User: A leucine on a strand of the target, an NADPH-dependent FMN reductase-like domain-containing protein, meets this nanobody with both its backbone and its side chain. What surrounds it?

Target: MCKILAFSGSARKGSFNQQLVSIAARGAEAAGAEVTLINLVDFPMPIFNQDLESEQGMPENGQRLKTLLTEHDGLLIASPEHNSSYSSLLKNAIDWASRATSADEVPLSAFQGKYATIMAASPGGLGGLRGLVTLRMLLANIGVTVLPKQIAISQAFSAFEQGKLVDETKHNEVRAMGENLRNLLQKLKES

Starting nanobody: QVQLVESGGGLVQPGGSLRLSCAASGSNSLFPVMGWYRQAPGKQRELVAHIWIFGYPDYADSVKGRFTISRDNAKNTVYLQMNSLKPEDTAVYYCNEVGGAIPLRKLRKGSGNGSWGQGTQVTVSS

A model of the two together, with the target as the first chain:
């Protein structure tokens, strides 16, 4: 059974990106994946600091997230675009989860060999498209294979209703992105 | 400390209607998923419906078309409108919330992991 972890880089109430990733997560689950959906609001951790790491080690919530990442084959990630990039919340969570906790740990063990699909939503006309450029680079450089299909949902204040996209074609496209990640992972397990 | 308080249960004739309410308190966050479960005498507790924080509902097949779940995030309250009630709907109805990591398969199968209310009795009898 393919295991997929889904989350967004937004912890705010009413998050467009949490709604967006939830649609993809439900598509992957409907296709037969074992999907776990989290909200980073439940994983508070300090800003990464090497002195803090040296003195106190991995924060408890950083370890919780790292364990989830390690246990899953694929990732569904939605990020808001902050200053033309992915969110600071997402970056910090990834930074902590990427840290080795012992000398024997394989480098980037929570990320190496994973497959991901990425997406964005924003109020603006580009829908967070610029942030997807940098997010793709970040994930690829830490060993994640990012699928080429992505989506940027513009005009986010009016794009969502009751946890769905108002545009039914885009809604089905986002669900299919989750399904397609599951289908790829299934084929890889069979080979 | 999370508290879930159900109300709106009672005795009703077949074909009648009831509206259940569940008010949640004691959390700094809105719950990602809230829902209703029921337990009839001699049976296991089963999912009736759940609703996501964003308003997306899911229903058990046995209640589709007759029951409607909704939530008011400003009041942190979930509702279950029950129409066309049948004697088979007789049960104690429990409110549930789910937070943290949400295994979607467990939600679909009706396995609650969060806090539970004390329940409200619904009796459908002629």
């Amino acid at each position: 059974m393919c295991k997929i972890l889904a989350f967004s880089g937004s912890a705010r109430k009413g998050s467009f990106n949490q709604q967006l990733v939830s649609i993809a997560a439900r598509g992957a689950e409907a296709a037969g994946a074992e999907v776990t959906l989290i909200n980073l609001v439940d994983f508070p951790m300090p800003i990464f600091n090497q002195d803090l790491e040296s003195e106190q080690g991995m924060p408890e919530n950083g370890q919780r997230l790292k364990t989830l990442l390690t246990e899953h084959d694929g990732l569904l990630i939605a990020s808001p675009e902050h200053n033309s990039s992915y969110s600071s919340l997402l970056k910090n969570a990834i930074d902590w989860a990427s840290r080795a906790t012992s000398a024997d740990e394989v480098p980037l063990s929570a990320f190496q060999g994973k497959y991901a699909t990425i997406m964005a939503a924003s109020p603006g006309g580009l829908g967070g498209l610029r942030g997807l450029v940098t997010l793709r680079m970040l994930l690829a450089n830490i060993g994640v294979t990012v699928l080429p299909k992505q989506i940027a949902i513009s005009q986010a204040f009016s794009a969502f209703e009751q946890g769905k996209l108002v545009d039914e074609t885009k809604h089905n496209e986002v669900r299919a992105m989750g399904e397609n990640l599951r289908n790829l992972l299934q084929k890889l397990k069979e080979s | 400390q999370v508290q879930l308080v159900e109300s709106g249960g009672g005795l009703v004739q077949p074909g009648g209607s009831l509206r259940l309410s569940c008010a949640a308190s004691g959390s700094n966050s809105l719950f990602p998923v809230m829902g209703w479960y029921r337990q009839a005498p001699g049976k296991q507790r089963e999912l009736v419906a759940h609703i996501w924080i964003f308003g997306y509902p899911d229903y058990a097949d046995s209640v589709k078309g007759r029951f409607t779940i909704s939530r008011d995030n400003a009041k942190n309250t979930v509702y279950l409108q029950m129409n066309s009630l049948k004697p088979e709907d007789t049960a104690v109805y429990y409110c549930n919330e789910v937070g943290g990591a949400i295994p979607l398969r467990k939600l679909r199968k009706g396995s609650g992991n969060g806090s539970w209310g004390q329940g409200t009795q619904v009796t459908v009898s002629s």

Expert: That is target L37, which touches binder W52 and I102. In CDR3, I102 and L104 form backbone hydrogen bonds with target L37 and V35. In CDR2, F54 and Y56 do likewise with target G163 and Q162. All structures and binding effects here are computed predictions rather than measurements.

User: The first step is N28W/R108Y. Binder N28, in CDR1, has no steady contact, while R108, in CDR3, forms a salt bridge with target E29. Is the variant a stronger or weaker candidate?

Expert: Stronger, the predictions suggest, so it becomes the current lead. W28 grazes target V41, Y108 grazes R26 and E29, and binder L30 gains contact with K13 and V41. The salt bridge seems dispensable, though neither swap can be credited alone.

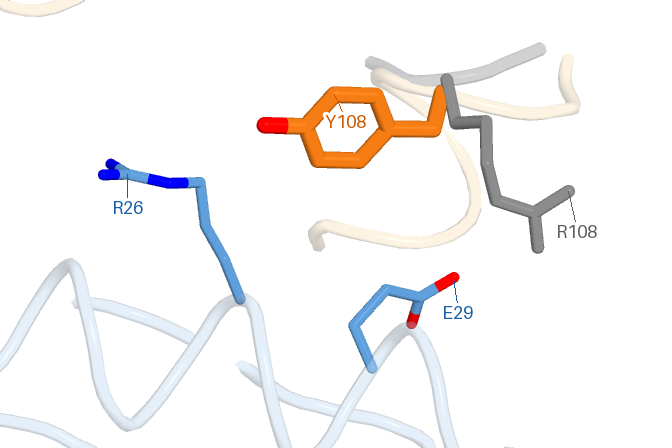
R108Y beside target R26 and E29, with the old side chain gray, the new one orange and target residues blue. Dashes in these pictures mark polar contacts in a single prediction; a bond that most other predictions lack is treated as absent in the text.

User: In CDR3, G100 hydrogen-bonds through its backbone to target D42, I102 rests on L37, and L104 meets A25, E29 and V35. Say what G100V/I102V/L104F does to the interaction.

Expert: It is predicted to loosen it greatly. No reliable pose emerges. Added bulk at 100 or 104 may crowd the loop.

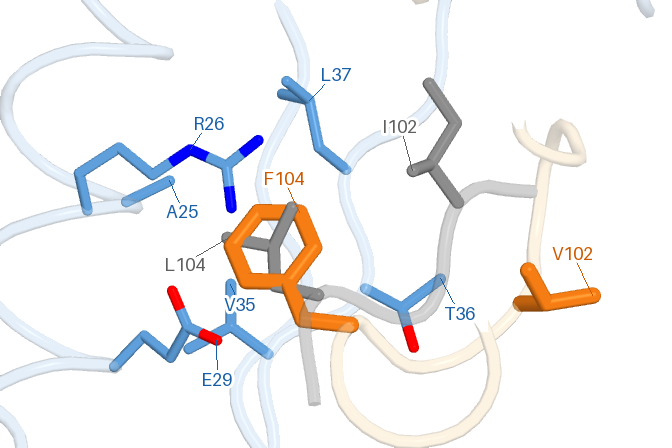
L104F and I102V near target A25, E29, V35 and L37.

User: Binder P57, in CDR2, has no steady target contact. Does P57I leave affinity intact?

Expert: No, predicted affinity actually rises sharply, making this the current lead. I57 has no steady contact either, though binder Y108 now settles against target R26. Contacts hardly explain the gain; perhaps replacing the rigid proline lets CDR2 sit better.

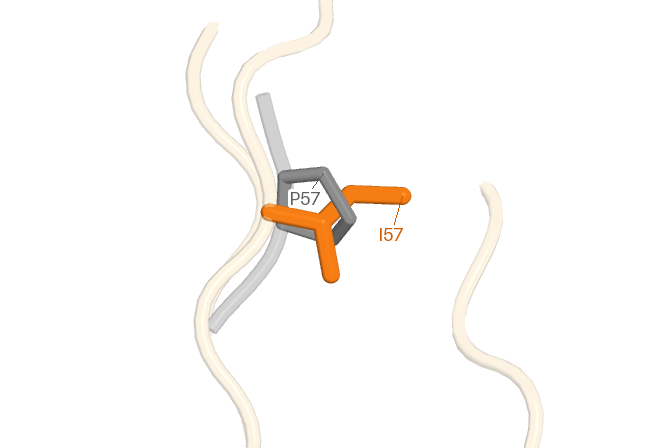
P57I, with no target residue close enough to draw.

User: Binder P32, in CDR1, lacks a steady partner, and I102 lies against target L37. Does P32N/I102V make the binder less sticky?

Expert: No, it is predicted to be about equally sticky, so the current lead stays. V102 keeps the backbone bond but loses the packing. Elsewhere contacts are traded, which may even out: binder F31 gains target L37, for instance, while F54 loses G14 and Q18.

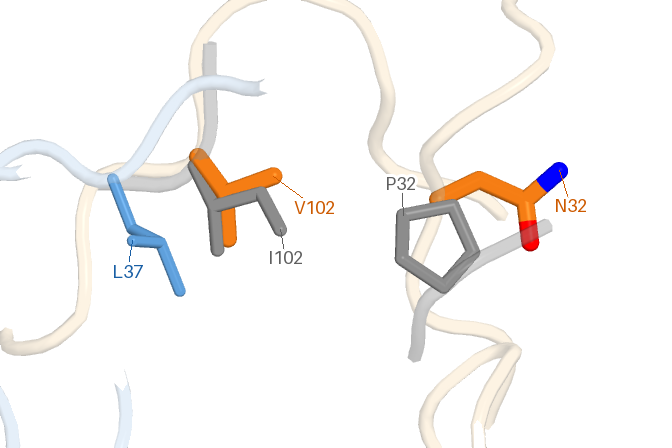
I102V and P32N, with target L37.

User: Binder Y56 lies against target R26, G163 and K164. True or false: Y56S would boost affinity.

Expert: False; predicted affinity goes down. Serine keeps only the backbone bond to target Q162, and binder W52 loses R26. The ring probably gives the long arginine and lysine side chains a surface to rest on.

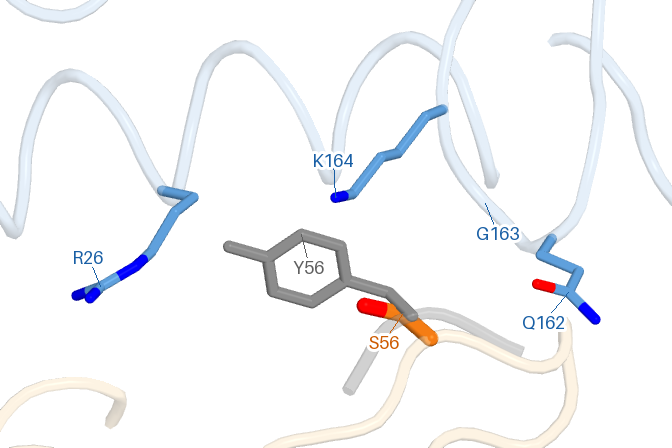
Y56S near target R26, Q162, G163 and K164.

User: Binder F54 sits against target G14, Q18 and Q19, and Y108 against R26 and E29. Does F54W/Y108T cost any binding?

Expert: Yes, modelled binding falls. W54 reaches target S22 but loses G14 and the backbone bond to G163. T108 hydrogen-bonds to E29 but gives up R26. The larger ring may displace CDR2, though either swap could be responsible.

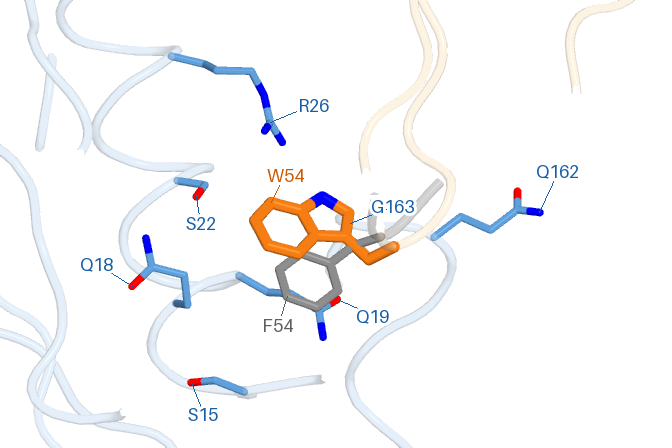
F54W near target Q18, Q19, S22 and G163.

User: Binder L30 touches target K13, F54 the patch around Q18, and R105 touches M1. Would L30F/F54G/R105T be a stronger or weaker candidate?

Expert: Far weaker, by prediction. The binder cannot be placed with confidence. Losing the F54 ring is a plausible cause, but this step does not isolate it.

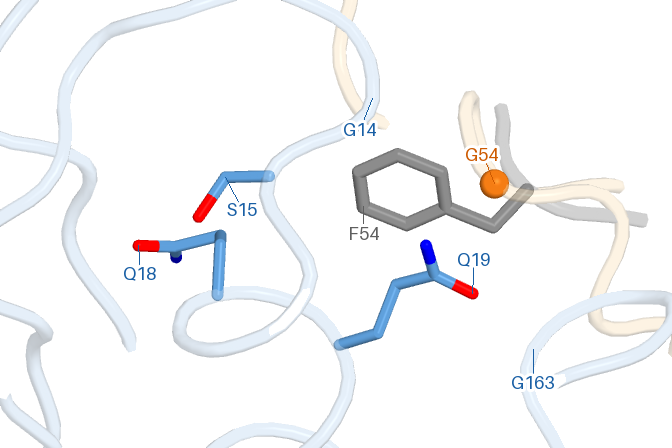
F54G near target G14, Q18, Q19 and G163.

User: Say what F54Y/Y108E does, replacing the binder rings that meet target G14, Q18 and Q19, and R26 and E29, respectively.

Expert: It greatly loosens the modelled interaction. Y54 keeps its backbone bond but loses target Q18, and E108 merely brushes E29. The added hydroxyl may fit poorly, or the two glutamates may repel.

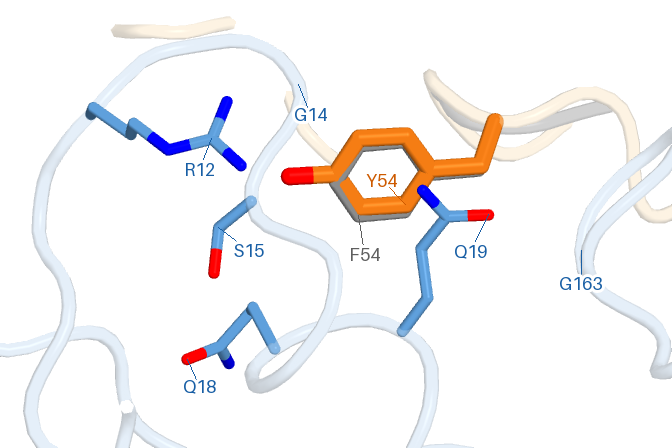
F54Y near target G14, Q18, Q19 and G163.

User: Does Y108F alone, at the binder position touching target R26 and E29, leave affinity intact?

Expert: No, predicted affinity drops. F108 holds no steady contact. Only the hydroxyl is removed, so it probably helps seat the ring beside these charged residues.

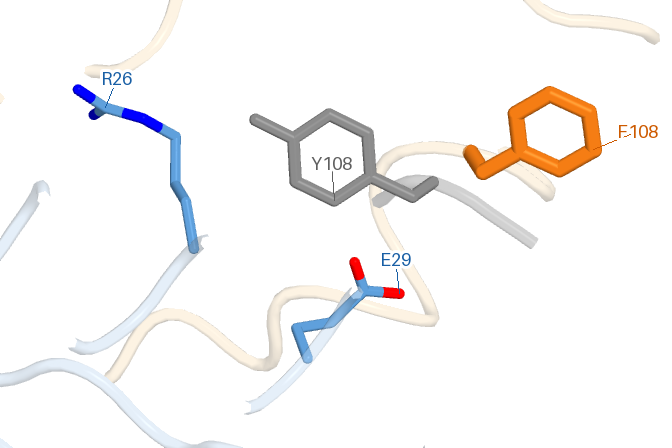
Y108F beside target R26 and E29.

User: Binder G55 grazes target Q162, and Y56 rests on R26, G163 and K164. With G55S/Y56R, does the binder become less sticky?

Expert: Yes, much less sticky in the predictions, with no dependable pose. Arginine would bring positive charge toward target R26 and K164, and the turn may need glycine's flexibility; either could matter.

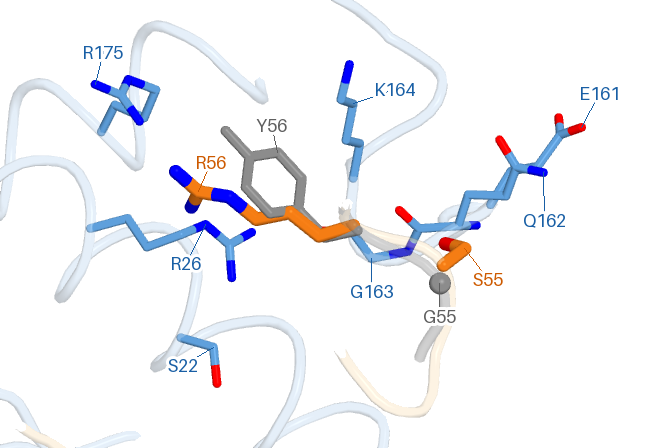
Y56R and G55S laid onto the earlier design's pose, near target R26, Q162, G163 and K164.

User: Binder K109, in CDR3, only brushes target E29. True or false: K109G would boost affinity.

Expert: False; computed affinity goes down. G109 has no steady contact, and binder Y108 slips off target R26. Lysine may offer useful charge near E29, or glycine may leave the loop too mobile.

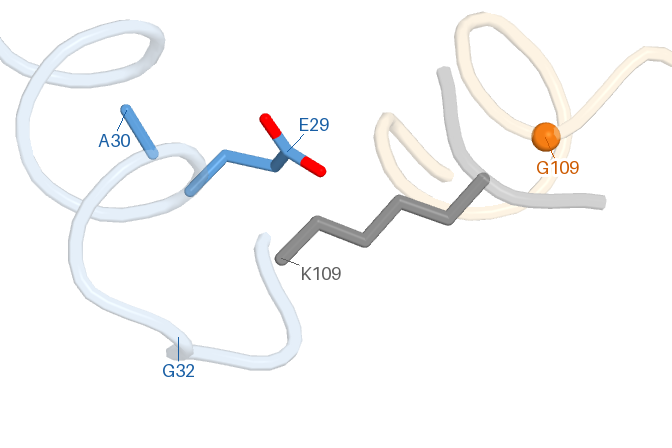
K109G near target E29, A30 and G32.

User: Binder G55 skims target Q162, I102 pairs with L37, and R105 touches M1. Does G55Y/I102Q/R105H cost anything?

Expert: Yes, a great deal of predicted binding is lost. Without a trustworthy pose, contacts cannot say why. Bulk in the CDR2 turn and a polar group beside target L37 are both suspects.

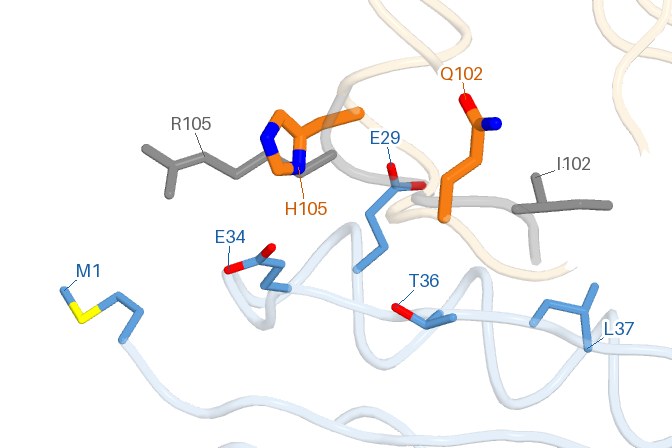
R105H and I102Q near target M1, E34, T36 and L37.

User: Binder F54 meets target G14, Q18 and Q19, while Y56 meets R26, G163 and K164. Is F54L/Y56F a stronger or weaker candidate?

Expert: Much weaker, it seems from the predictions. L54 loses target Q18, F56 keeps the tyrosine's contacts, and binder L30 trades K13 for V41. Leucine may cover the patch less well, but these modest shifts do not fully explain the drop.

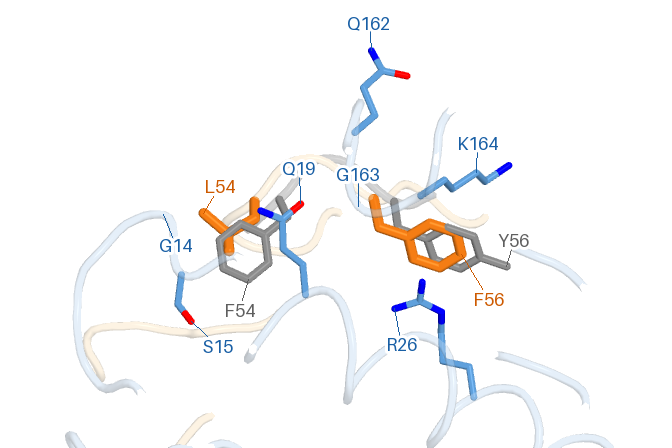
F54L and Y56F near target G14, Q19, R26 and K164.

User: Binder L104 nestles among target A25, E29 and V35. Say what L104F does by itself.

Expert: It loosens the predicted interaction severely. F104 keeps those contacts and adds target R26 and L37, but binder R105 loses M1 and Y108 loses R26. The ring probably overfills the space between helix and strand, displacing its neighbours.

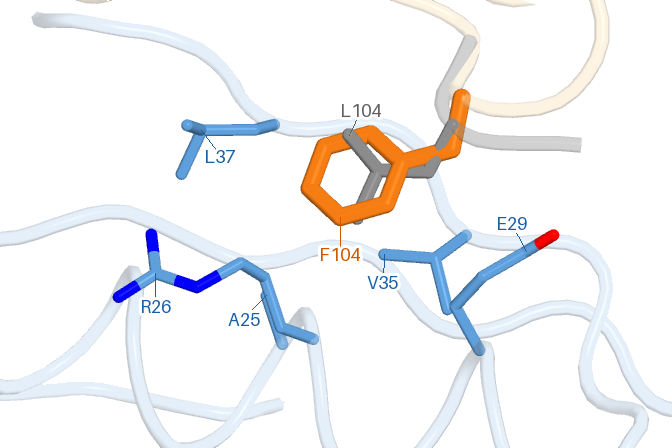
L104F among target A25, R26, E29, V35 and L37.

User: In the current lead, G100 lightly touches target L37, I38 and D42. Does G100N leave affinity intact?

Expert: No, expected affinity drops steeply. N100 presses against target D42, while binder Y108 loses R26. The loop may need glycine's small size or backbone freedom here.

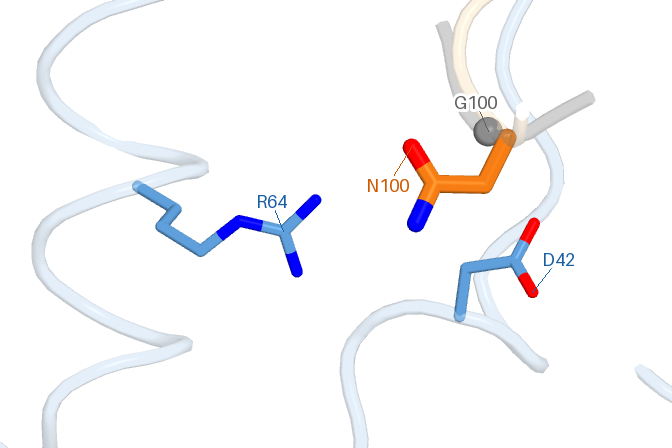
G100N near target D42 and R64.

User: Binder P32 has no steady contact, A101 skims target T36, L37 and I38, and P103 grazes V35. Does P32N/A101L/P103N make the binder less sticky?

Expert: No, it is predicted to be stickier, and becomes the current lead. L101 lies against target T36, I38 and L68, and N103 hydrogen-bonds to E34. N32 has no steady partner, but binder F31 gains Q18, L37 and N39, while I102 and Y108 lose packing against L37 and R26. Filling a largely hydrophobic patch and adding a polar bond may both help, though no swap is isolated.

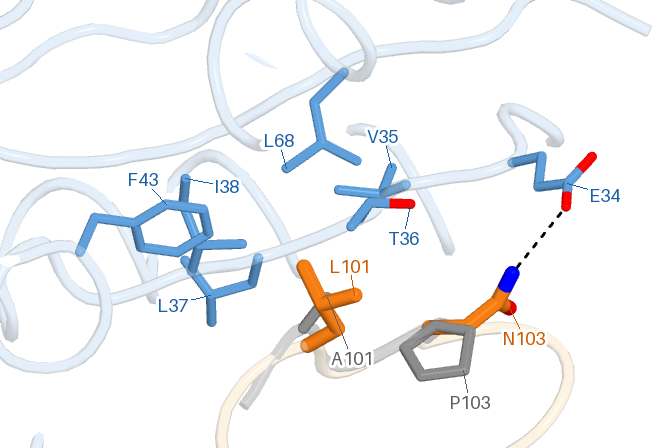
A101L and P103N near target E34, T36, I38 and L68.

User: Which design is best overall?

Expert: The one carrying N28W/P32N/P57I/A101L/P103N/R108Y. It is predicted to bind far better than the start, with a confidently modelled interface.

Final nanobody: QVQLVESGGGLVQPGGSLRLSCAASGSWSLFNVMGWYRQAPGKQRELVAHIWIFGYIDYADSVKGRFTISRDNAKNTVYLQMNSLKPEDTAVYYCNEVGGLINLRKLYKGSGNGSWGQGTQVTVSS

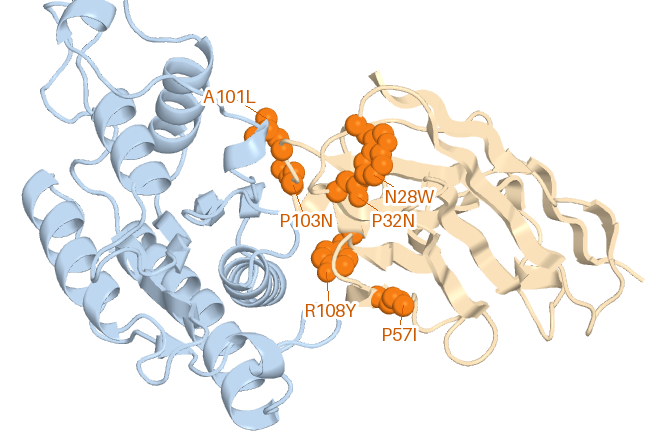
The final complex, target pale blue and binder pale orange, with side chains that differ from the start as orange spheres.

User: What does this target want from a binder?

Expert: The predictions favor a CDR3 that pairs with target V35 and L37 through the backbone of binder positions 104 and 102. They prefer leucine at 104, glycine at 100, and tyrosine at 108 and lysine at 109 near target E29. Hydrophobic L101 and polar N103 are favored as part of a group with N32.

In CDR2, they favor aromatic side chains: W52 against target R26 and L37, F54 against G14, Q18 and Q19, and Y56 against R26 and K164. Isoleucine is strongly preferred to proline at 57, despite lacking steady contact.

They disfavor extra bulk at binder 100 or 104, and removing the ring at 56 or the hydroxyl at 108. Every variant replacing binder F54, G55 or R105 also fares worse, though always alongside other swaps, so keeping those is the cautious choice.